Binder design against a Hahella phosphatase: notes on the mutants

The target was a phosphatase from Hahella; the sequence shown may be only one domain of it.

Target sequence: MIELLQGDITQLDVDAIVCPAHKYLSKGRGLSAIIHDKAGPDLDKACQELSDQCPAGQAVITPGFDLPCRFIIHTVTPLWTGGDQWGGSTLSVLGDCFKNSLAIAEQNNFRSIAFPALGTGASKTPHSIVAHEALEILQPAAERFERLTICLHSAVELEEWEKVYRKFYGE

Starting minibinder, the first template: HNMTTEERVMRFLLNLTRGLERDLEEMIRESGEDTEEDRELLREIREFYRYLREEEPSSEGAIEEAFERKLRLRRLRRARQ

Structure prediction before any mutation:
């Protein structure tokens, strides 16, 4: 069963947390900046040693460094414009962020993984839209992990995700 | 361009709904089957698209309705594989 949690994802003692990233894997704004700051300068060095660019939808892994999690899975979220050709191409790329992060976690035999609301930060994708895409992908995957968590910053955000879960994905 | 969040959501829903129509039409063509359930969903998608364009409903309810149809289409596609 998937877990919906209000909390600080950087405090979670899990095998991996998922970090929204820019294509150069550099320290950005919002959650990415917080994760980089708390993980320490060795994270920035590790990201600089990776490829020149990571395409939107793709994911890469680093150690967690000074965070309590063992690893960080960095995934490049798309810029949400609200009007792609199929109405879903940006949504499909956002879905790839979830899928490719799960694939890395499974390849590494992780037993626990935590996701933030990917795409809701600087790109401003509404939480209800993100929740639908995320839960469609993550709910079926939850049985393959001891703990699969979506960690939301606020009670308002948690309530919004819980409404989508109960109506479309819950029991 | 300086679209509001609400305008971006509506533009997204219009494009998503048109994509659902195209996907369902393609599924019917590829399978050679045209069930009553397929026709009903296709009619609902087309009516919903007109509703979005003409009535400009609140985004919150419209998001739910769009994703209900998206999930129904995904279910139909999986049953046909």
């Amino acid at each position: 069963m998937i877990e919906l949690l209000q909390g600080d994802i950087t405090q979670l003692d899990v095998d991996a947390i998922v970090c929204p990233a820019h294509k150069y894997l550099s320290k950005g704004r919002g959650l990415s900046a917080i994760i980089h700051d708390k993980a320490g300068p060795d994270l920035d060095k590790a990201c600089q040693e990776l490829s020149d660019q990571c395409p939107a939808g793709q994911a890469v892994i680093t150690p967690g460094f000074d965070l309590p999690c063992r690893f960080i899975i960095h995934t490049v979220t798309p810029l949400w414009t609200g009007g792609d050709q199929w109405g879903g191409s940006t949504l499909s790329v956002l879905g790839d962020c979830f899928k490719n992060s799960l694939a890395i976690a499974e390849q590494n035999n992780f037993r626990s993984i935590a996701f933030p609301a990917l795409g809701t930060g600087a790109s401003k994708t509404p939480h209800s839209i993100v929740a639908h895409e995320a839960l469609e992908i993550l709910q079926p995957a939850a049985e393959r992990f001891e703990r699969l968590t979506i960690c939301l910053h606020s009670a308002v955000e948690l309530e919004e995700w819980e409404k989508v879960y109960r109506k479309f994905y819950g029991e | 361009h300086n679209m509001t969040t609400e305008e971006r959501v509506m533009r997204f829903l219009l494009n998503l709904t048109r994509g659902l129509e195209r996907d369902l039409e393609e599924m019917i063509r590829e399978s050679g089957e045209d069930t009553e359930e397929d026709r009903e969903l296709l009619r609902e998608i087309r009516e919903f698209y007109r509703y979005l364009r003409e009535e400009e409903p609140s985004s919150e309810g419209a998001i739910e309705e769009a994703f209900e149809r998206k999930l129904r289409l995904r279910r139909l596609r999986r049953a046909r594989q």

All structures and binding effects described here were computed with a model, not measured in the laboratory.

1. The mutant p.Arg11Tyr ranked about level with the template. Position 11 lay on the binder's first helix, where Arg11 packed against the target's Gly83. Tyr11 kept that contact and added Gly82, but the hydrogen bond from the binder's Asn15 to the backbone of the target's Asp84 was no longer seen. The gain in aromatic contact and the loss of a polar one may have roughly cancelled. The template was unchanged.

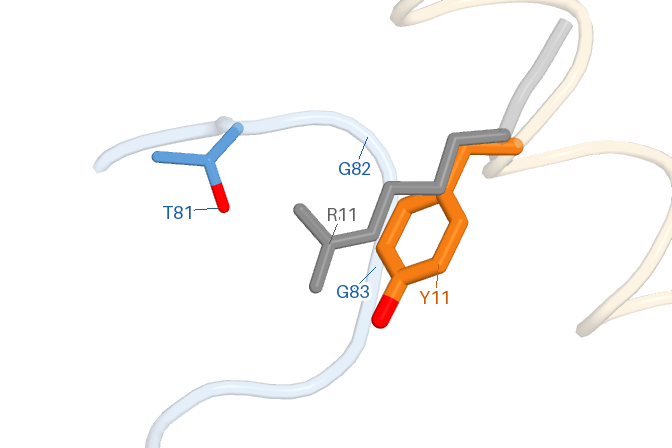
Close-up of p.Arg11Tyr, with the old side chain in gray, the new one in orange and the target's Thr81, Gly82 and Gly83 in blue. These views use one predicted model apiece and draw its polar contacts as dashes; some don't hold up in repeat predictions, and the text doesn't count them.

2. The mutant p.Phe12His/p.Asp23Ile/p.Phe67His was far inferior to the template by the score. In the template, Phe12 on helix 1 packed against the target's Trp80, Gly82, Gly87, Leu91 and Ile129, and its backbone hydrogen-bonded with the backbone of Gly82. Phe67 on helix 3 met Leu91, Ile129 and His132, while Asp23 had no steady contact. The model could not place the mutant reliably. Histidine is smaller and more polar than phenylalanine, which probably suited this greasy patch poorly, though the three mutations were not separated. The template stayed as it was.

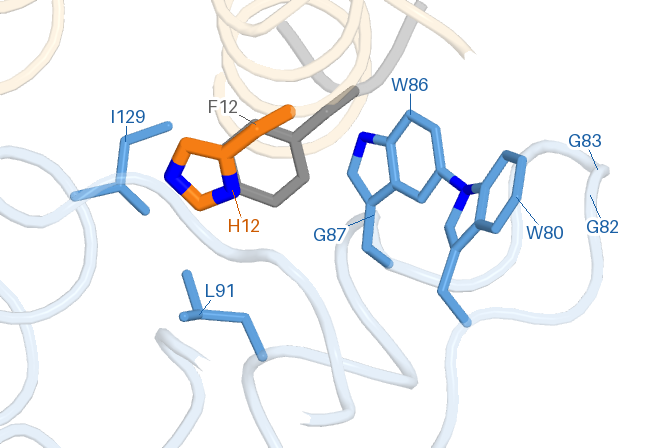
Close-up of p.Phe12His beside the target's Trp80, Gly82, Gly87, Leu91 and Ile129.

3. With p.Arg8Val/p.Gly19Thr/p.Glu60Arg, predicted affinity decreased. Arg8, on helix 1, had packed against the target's Trp80; Gly19, further along that helix, only grazed Trp86; and Glu60, on helix 3, came close to Lys163. No dependable placement emerged for the new side chains. One plausible contributor was charge, since Arg60 would have brought a positive group towards the positive Lys163, but any of the three could have been responsible. The mutant was not carried forward.

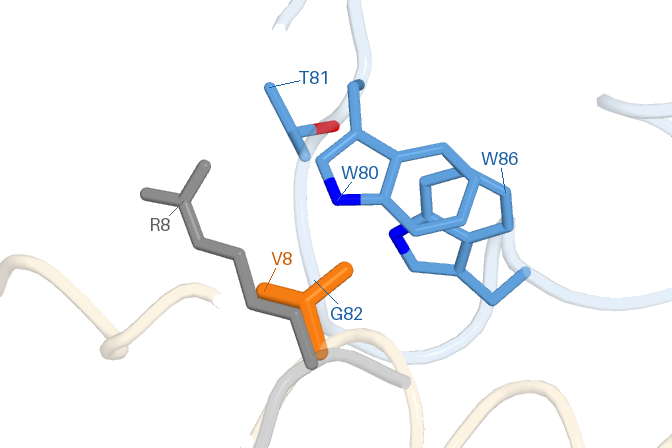
Close-up of p.Arg8Val near the target's Trp80, Thr81, Gly82 and Trp86.

4. The single mutation p.Asn15Pro was predicted to diminish binding. The side chain of Asn15, on helix 1, had hydrogen-bonded to the backbone of the target's Asp84. Proline cannot make that bond through its side chain, and it also tends to disrupt a helix when placed within one. Either effect could have contributed, and the mutant's modelled position was too uncertain to tell them apart. Asn15 was retained in the template.

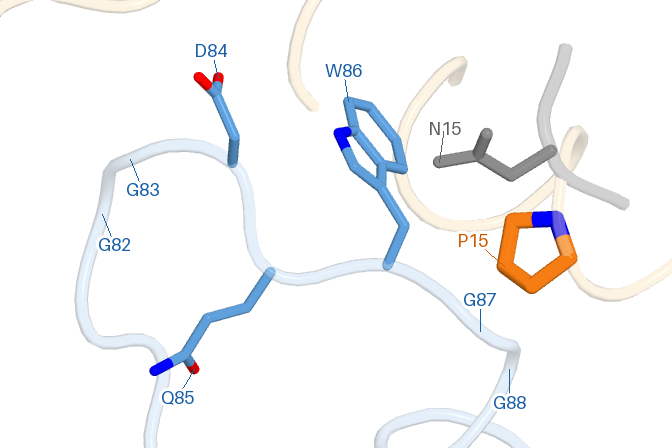
Close-up of p.Asn15Pro near the target's Gly83, Asp84, Gln85 and Trp86.

5. The mutant p.Arg11Glu/p.Leu16Phe/p.Phe67Leu ranked worse than the template. Arg11 had packed against the target's Gly83, Leu16 had made only a light contact with Gly88, and Phe67 had packed against Leu91, Ile129 and His132. The mutant's contacts could not be modelled with confidence. Leucine is hydrophobic but smaller than phenylalanine and not aromatic, so it may have filled the space at position 67 less well. The share of each mutation remained unknown, and the template did not change.

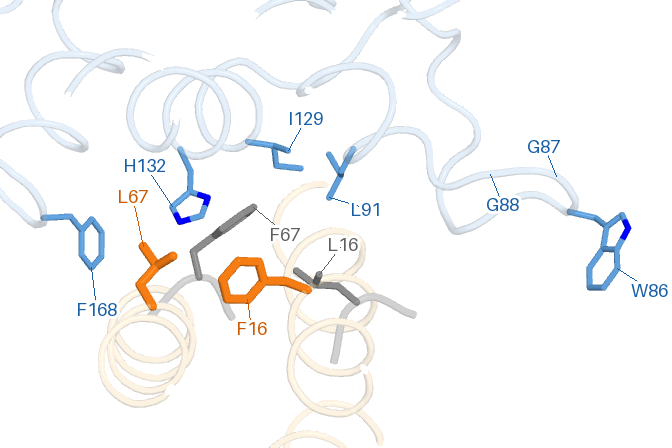
Close-up of p.Phe67Leu and p.Leu16Phe, with the target's Gly88, Leu91, Ile129 and His132 among the residues drawn.

6. For p.Arg22Ile, the predicted effect was close to neutral. Arg22, on helix 1, had packed against the target's Trp86, and Ile22 did the same. The positive charge therefore seemed unnecessary here, with a hydrophobic side chain able to take over the contact with the tryptophan. The template kept Arg22.

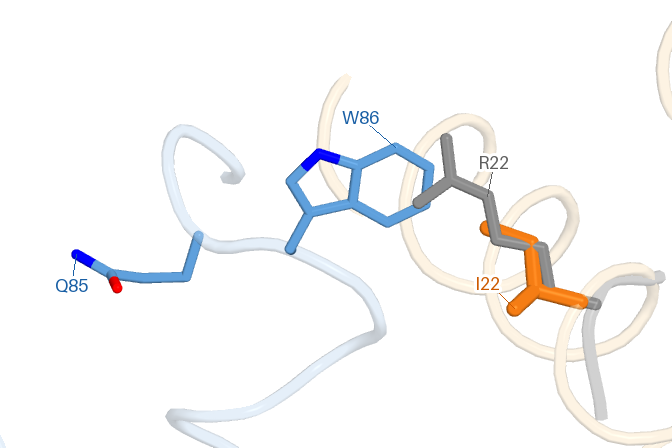
Close-up of p.Arg22Ile beside the target's Gln85 and Trp86.

7. The double mutant p.Phe67Leu/p.Arg74Glu was inferior by the score. Both positions lay on helix 3. Phe67 had covered the target's Leu91, Ile129 and His132, while Arg74 had packed against Glu136 and formed a salt bridge with it. Glutamate at 74 would have set negative against negative, a likely penalty, but the smaller side chain at 67 changed at the same time. The model gave no firm placement for either, and the template was kept.

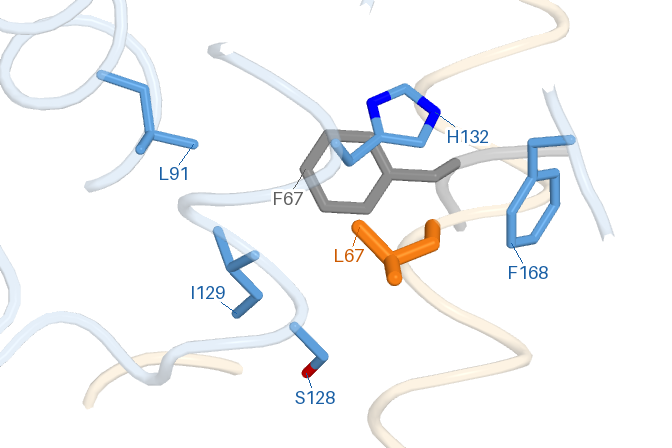
Close-up of p.Phe67Leu near the target's Leu91, Ser128, Ile129, His132 and Phe168.

8. The mutant p.Lys70Arg was superior to the template by the score. Lys70, on helix 3, had barely reached the target's Glu133, whereas Arg70 was modelled in a salt bridge with it. Both side chains are positive, so the difference probably lay in arginine's larger, charged end group, which engaged the acidic residue more firmly. Arg70 was carried forward into the new template.

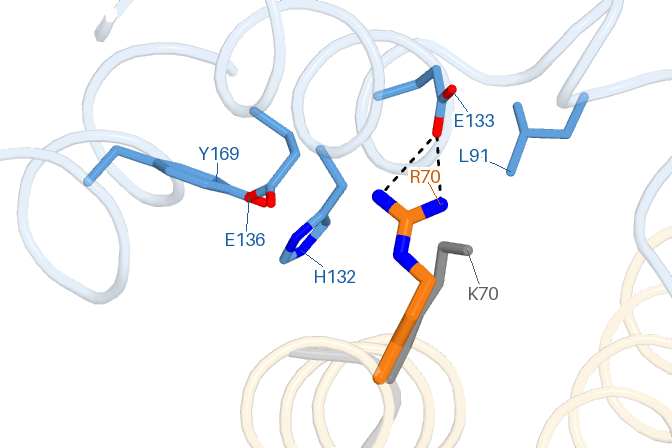
Close-up of p.Lys70Arg near the target's His132, Glu133 and Glu136.

9. Adding p.Glu64Asp to that template increased predicted affinity. Glu64, on helix 3, had formed a salt bridge with the target's Lys167 and packed against Phe168. The shorter Asp64 kept the Phe168 contact and gained a hydrogen bond to His132, while the salt bridge was not listed in this model. The new bond may have outweighed the lost one, though contacts alone could not prove it. Asp64 joined Arg70 in the template.

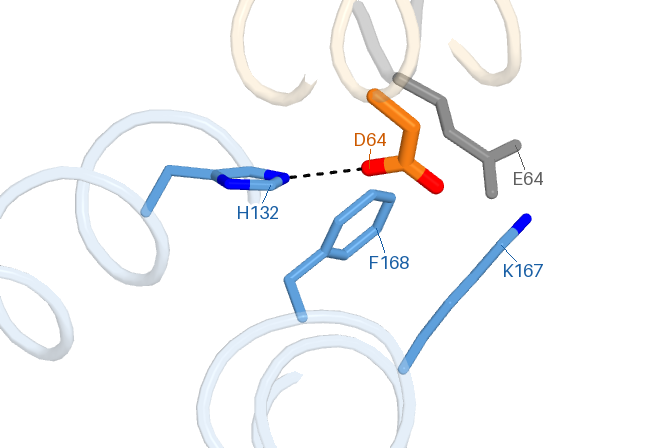
Close-up of p.Glu64Asp beside the target's His132, Lys167 and Phe168.

10. The mutant p.Leu71Met/p.Arg74Ile ranked far worse. On helix 3, Leu71 packed against the target's Tyr169, and Arg74 formed its salt bridge with Glu136. Isoleucine has no charge with which to answer Glu136, a probable part of the loss, but the change at 71 could not be excluded. The mutant's side chains had no reliable modelled position. The template was left alone.

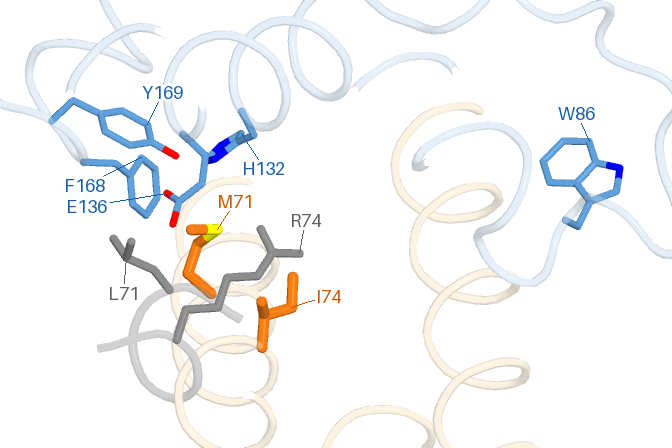
Close-up of p.Leu71Met and p.Arg74Ile, with the target's Glu136, Phe168 and Tyr169 among the residues drawn.

11. With p.Val9Ile, the ranking was essentially unchanged. Val9, on helix 1, touched the target's Trp80 and Pro126 only lightly, while the slightly larger Ile9 packed more fully against Pro126. That modest hydrophobic gain brought no clear predicted benefit. Val9 remained in the template.

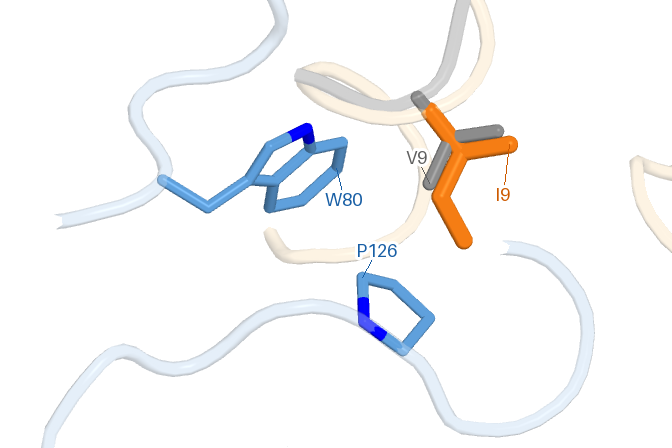
Close-up of p.Val9Ile near the target's Trp80 and Pro126.

12. The mutant p.Ser59Leu/p.Glu60Asp/p.Ala79Glu was predicted to boost binding. All three positions were on helix 3, and none made a steady contact with the target before or after the change. The interface therefore offered no explanation, and the benefit could not be assigned to any one mutation. All three were carried forward.

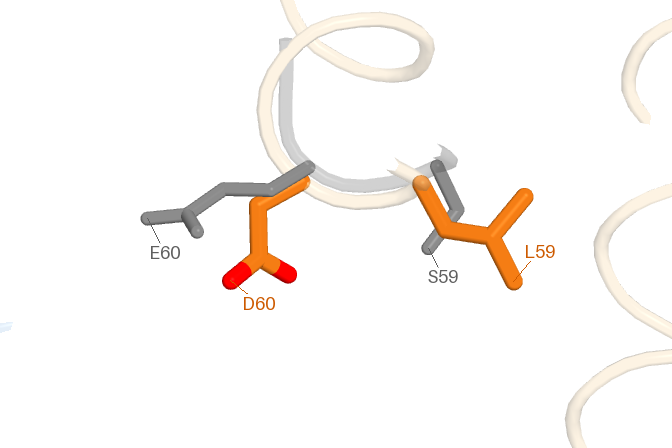
Close-up of p.Glu60Asp and p.Ser59Leu, with no target residue close enough to be drawn.

13. The predicted effect of p.Arg18Val/p.Asp64Ser/p.Phe67Leu was strongly negative. Arg18, on helix 1, had no steady target contact. On helix 3, Asp64 hydrogen-bonded to the target's His132 and packed against Phe168, and Phe67 covered Leu91, Ile129 and His132. Serine removed the negative charge at 64 while leucine reduced the bulk at 67, so both may have cost something. The mutant's placement was uncertain, and the template was kept.

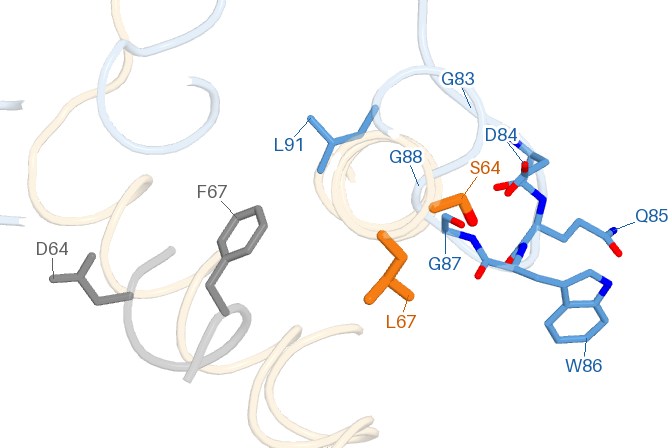
Close-up of p.Asp64Ser and p.Phe67Leu, with the mutant laid onto the earlier design's pose and the target's Trp86, Gly87, Gly88 and Leu91 among the residues drawn.

14. The mutant p.Phe48Leu scored about the same as the template. Position 48 was on helix 2, and neither phenylalanine nor leucine touched the target steadily there. The absence of any interface role fitted the flat result. Phe48 stayed.

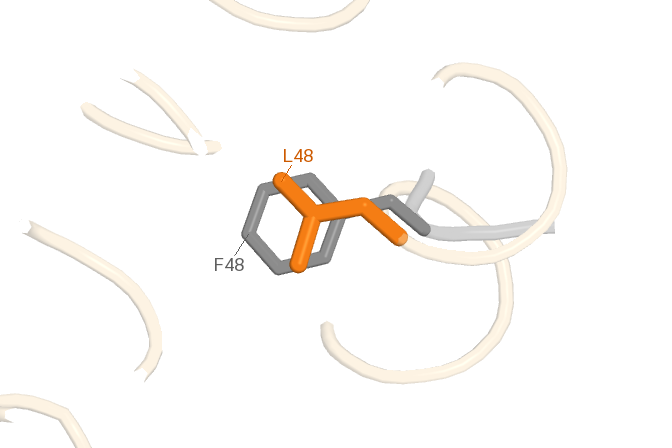
Close-up of p.Phe48Leu, with no target residue close enough to be drawn.

15. The mutant p.Thr5Leu/p.Asp64Glu fell far below the template in the ranking. Thr5, on helix 1, had grazed the target's Lys124, and Leu5 packed against Pro126 instead. At 64, glutamate restored the salt bridge with Lys167 and kept Phe168, but the hydrogen bond to His132 was gone. These contacts did not readily explain so large a drop, and the two mutations were not tested apart. Thr5 and Asp64 were retained.

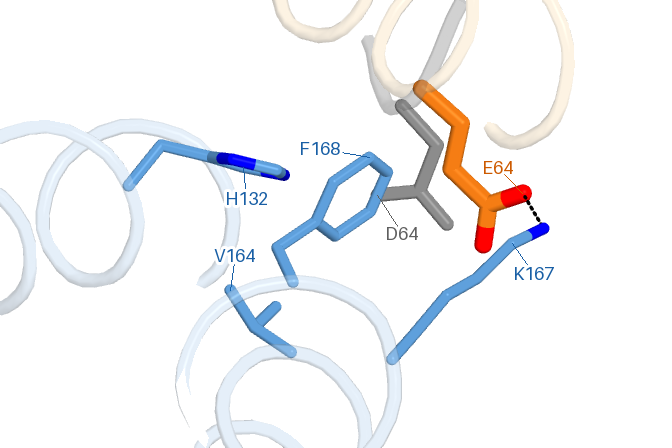
Close-up of p.Asp64Glu near the target's His132, Val164, Lys167 and Phe168.

16. The single mutation p.Asn15Gln was far inferior by the score. Asn15 hydrogen-bonded to the backbone of the target's Asp84 and packed against Gly87. Glutamine carries the same amide group on a longer side chain, so the extra length probably fitted poorly in this spot. No trustworthy pose was obtained for it, and the template kept Asn15.

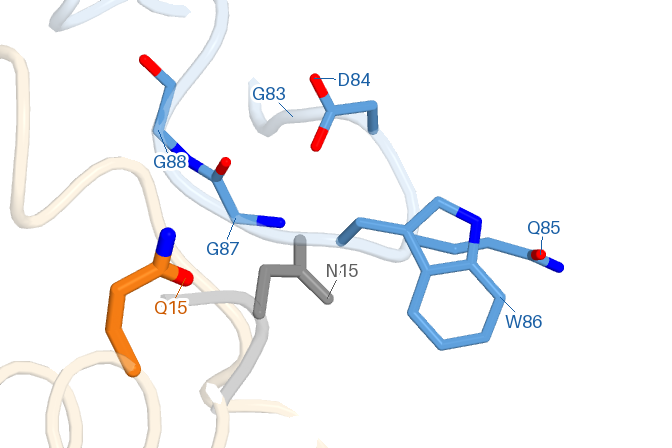
Close-up of p.Asn15Gln, with the mutant laid onto the earlier design's pose near the target's Gly83, Asp84, Trp86 and Gly87.

17. The mutant p.Glu65Lys/p.Arg69Leu ranked better than the template. Both positions were on helix 3, and neither had a steady target contact before or after the change. The contacts gave no reason for the gain, nor any way to divide it between the two. Lys65 and Leu69 were both carried forward.

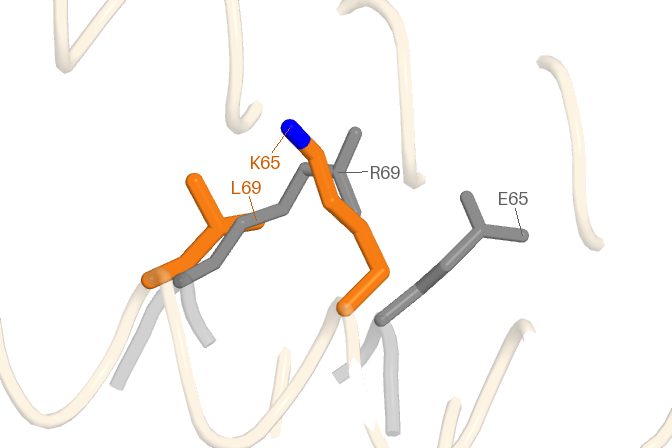
Close-up of p.Glu65Lys and p.Arg69Leu, with no target residue close enough to be drawn.

This last mutant was the best design overall, and its predicted affinity was far above that of the starting binder. It combined p.Ser59Leu/p.Glu60Asp/p.Glu64Asp/p.Glu65Lys/p.Arg69Leu/p.Lys70Arg/p.Ala79Glu. In its model, Asp64 met His132, Lys167 and Phe168 of the target, and Arg70 formed salt bridges with both Glu133 and Glu136.

Final design: HNMTTEERVMRFLLNLTRGLERDLEEMIRESGEDTEEDRELLREIREFYRYLREEEPSLDGAIDKAFELRLRLRRLRRERQ

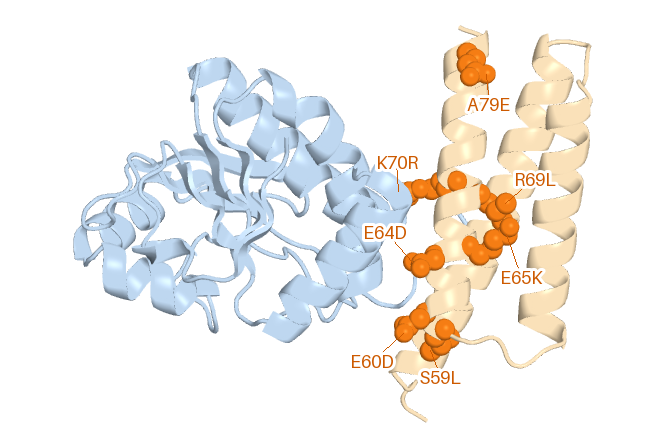
The whole final complex, with the target in pale blue, the binder in pale orange and the side chains that differ from the start as orange spheres.

What this target wants from a binder

The predictions favored two large aromatic side chains at the centre: Phe12 against the target's Trp80, Gly82, Leu91 and Ile129, and Phe67 against Leu91, Ile129 and His132. Every mutant that replaced Phe67 ranked worse, with leucine or histidine, but always alongside other mutations; Phe12 was also tested only in company.

Asn15 was the clearest single position, since proline and glutamine each lowered the ranking on their own. Its bond to the backbone of Asp84 was probably not the whole story, because p.Arg11Tyr lost that bond in the model without a clear penalty.

On helix 3, the predictions favored positive side chains facing the target's acidic Glu133 and Glu136. Arginine at 70 was better than lysine in a direct comparison. Arg74 looked worth keeping, although its replacements were never tested alone. At 64, aspartate outranked glutamate when tested alone, and serine appeared only in a mutant that did poorly.

Positions 9, 11, 22 and 48 tolerated the single mutations tried. Changes away from the contacts, at 59, 60 and 79 and at 65 and 69, helped as groups for reasons the interface did not reveal. The predictions advised against shrinking or polarizing the aromatic core, altering Asn15, and placing negative charge opposite the target's glutamates.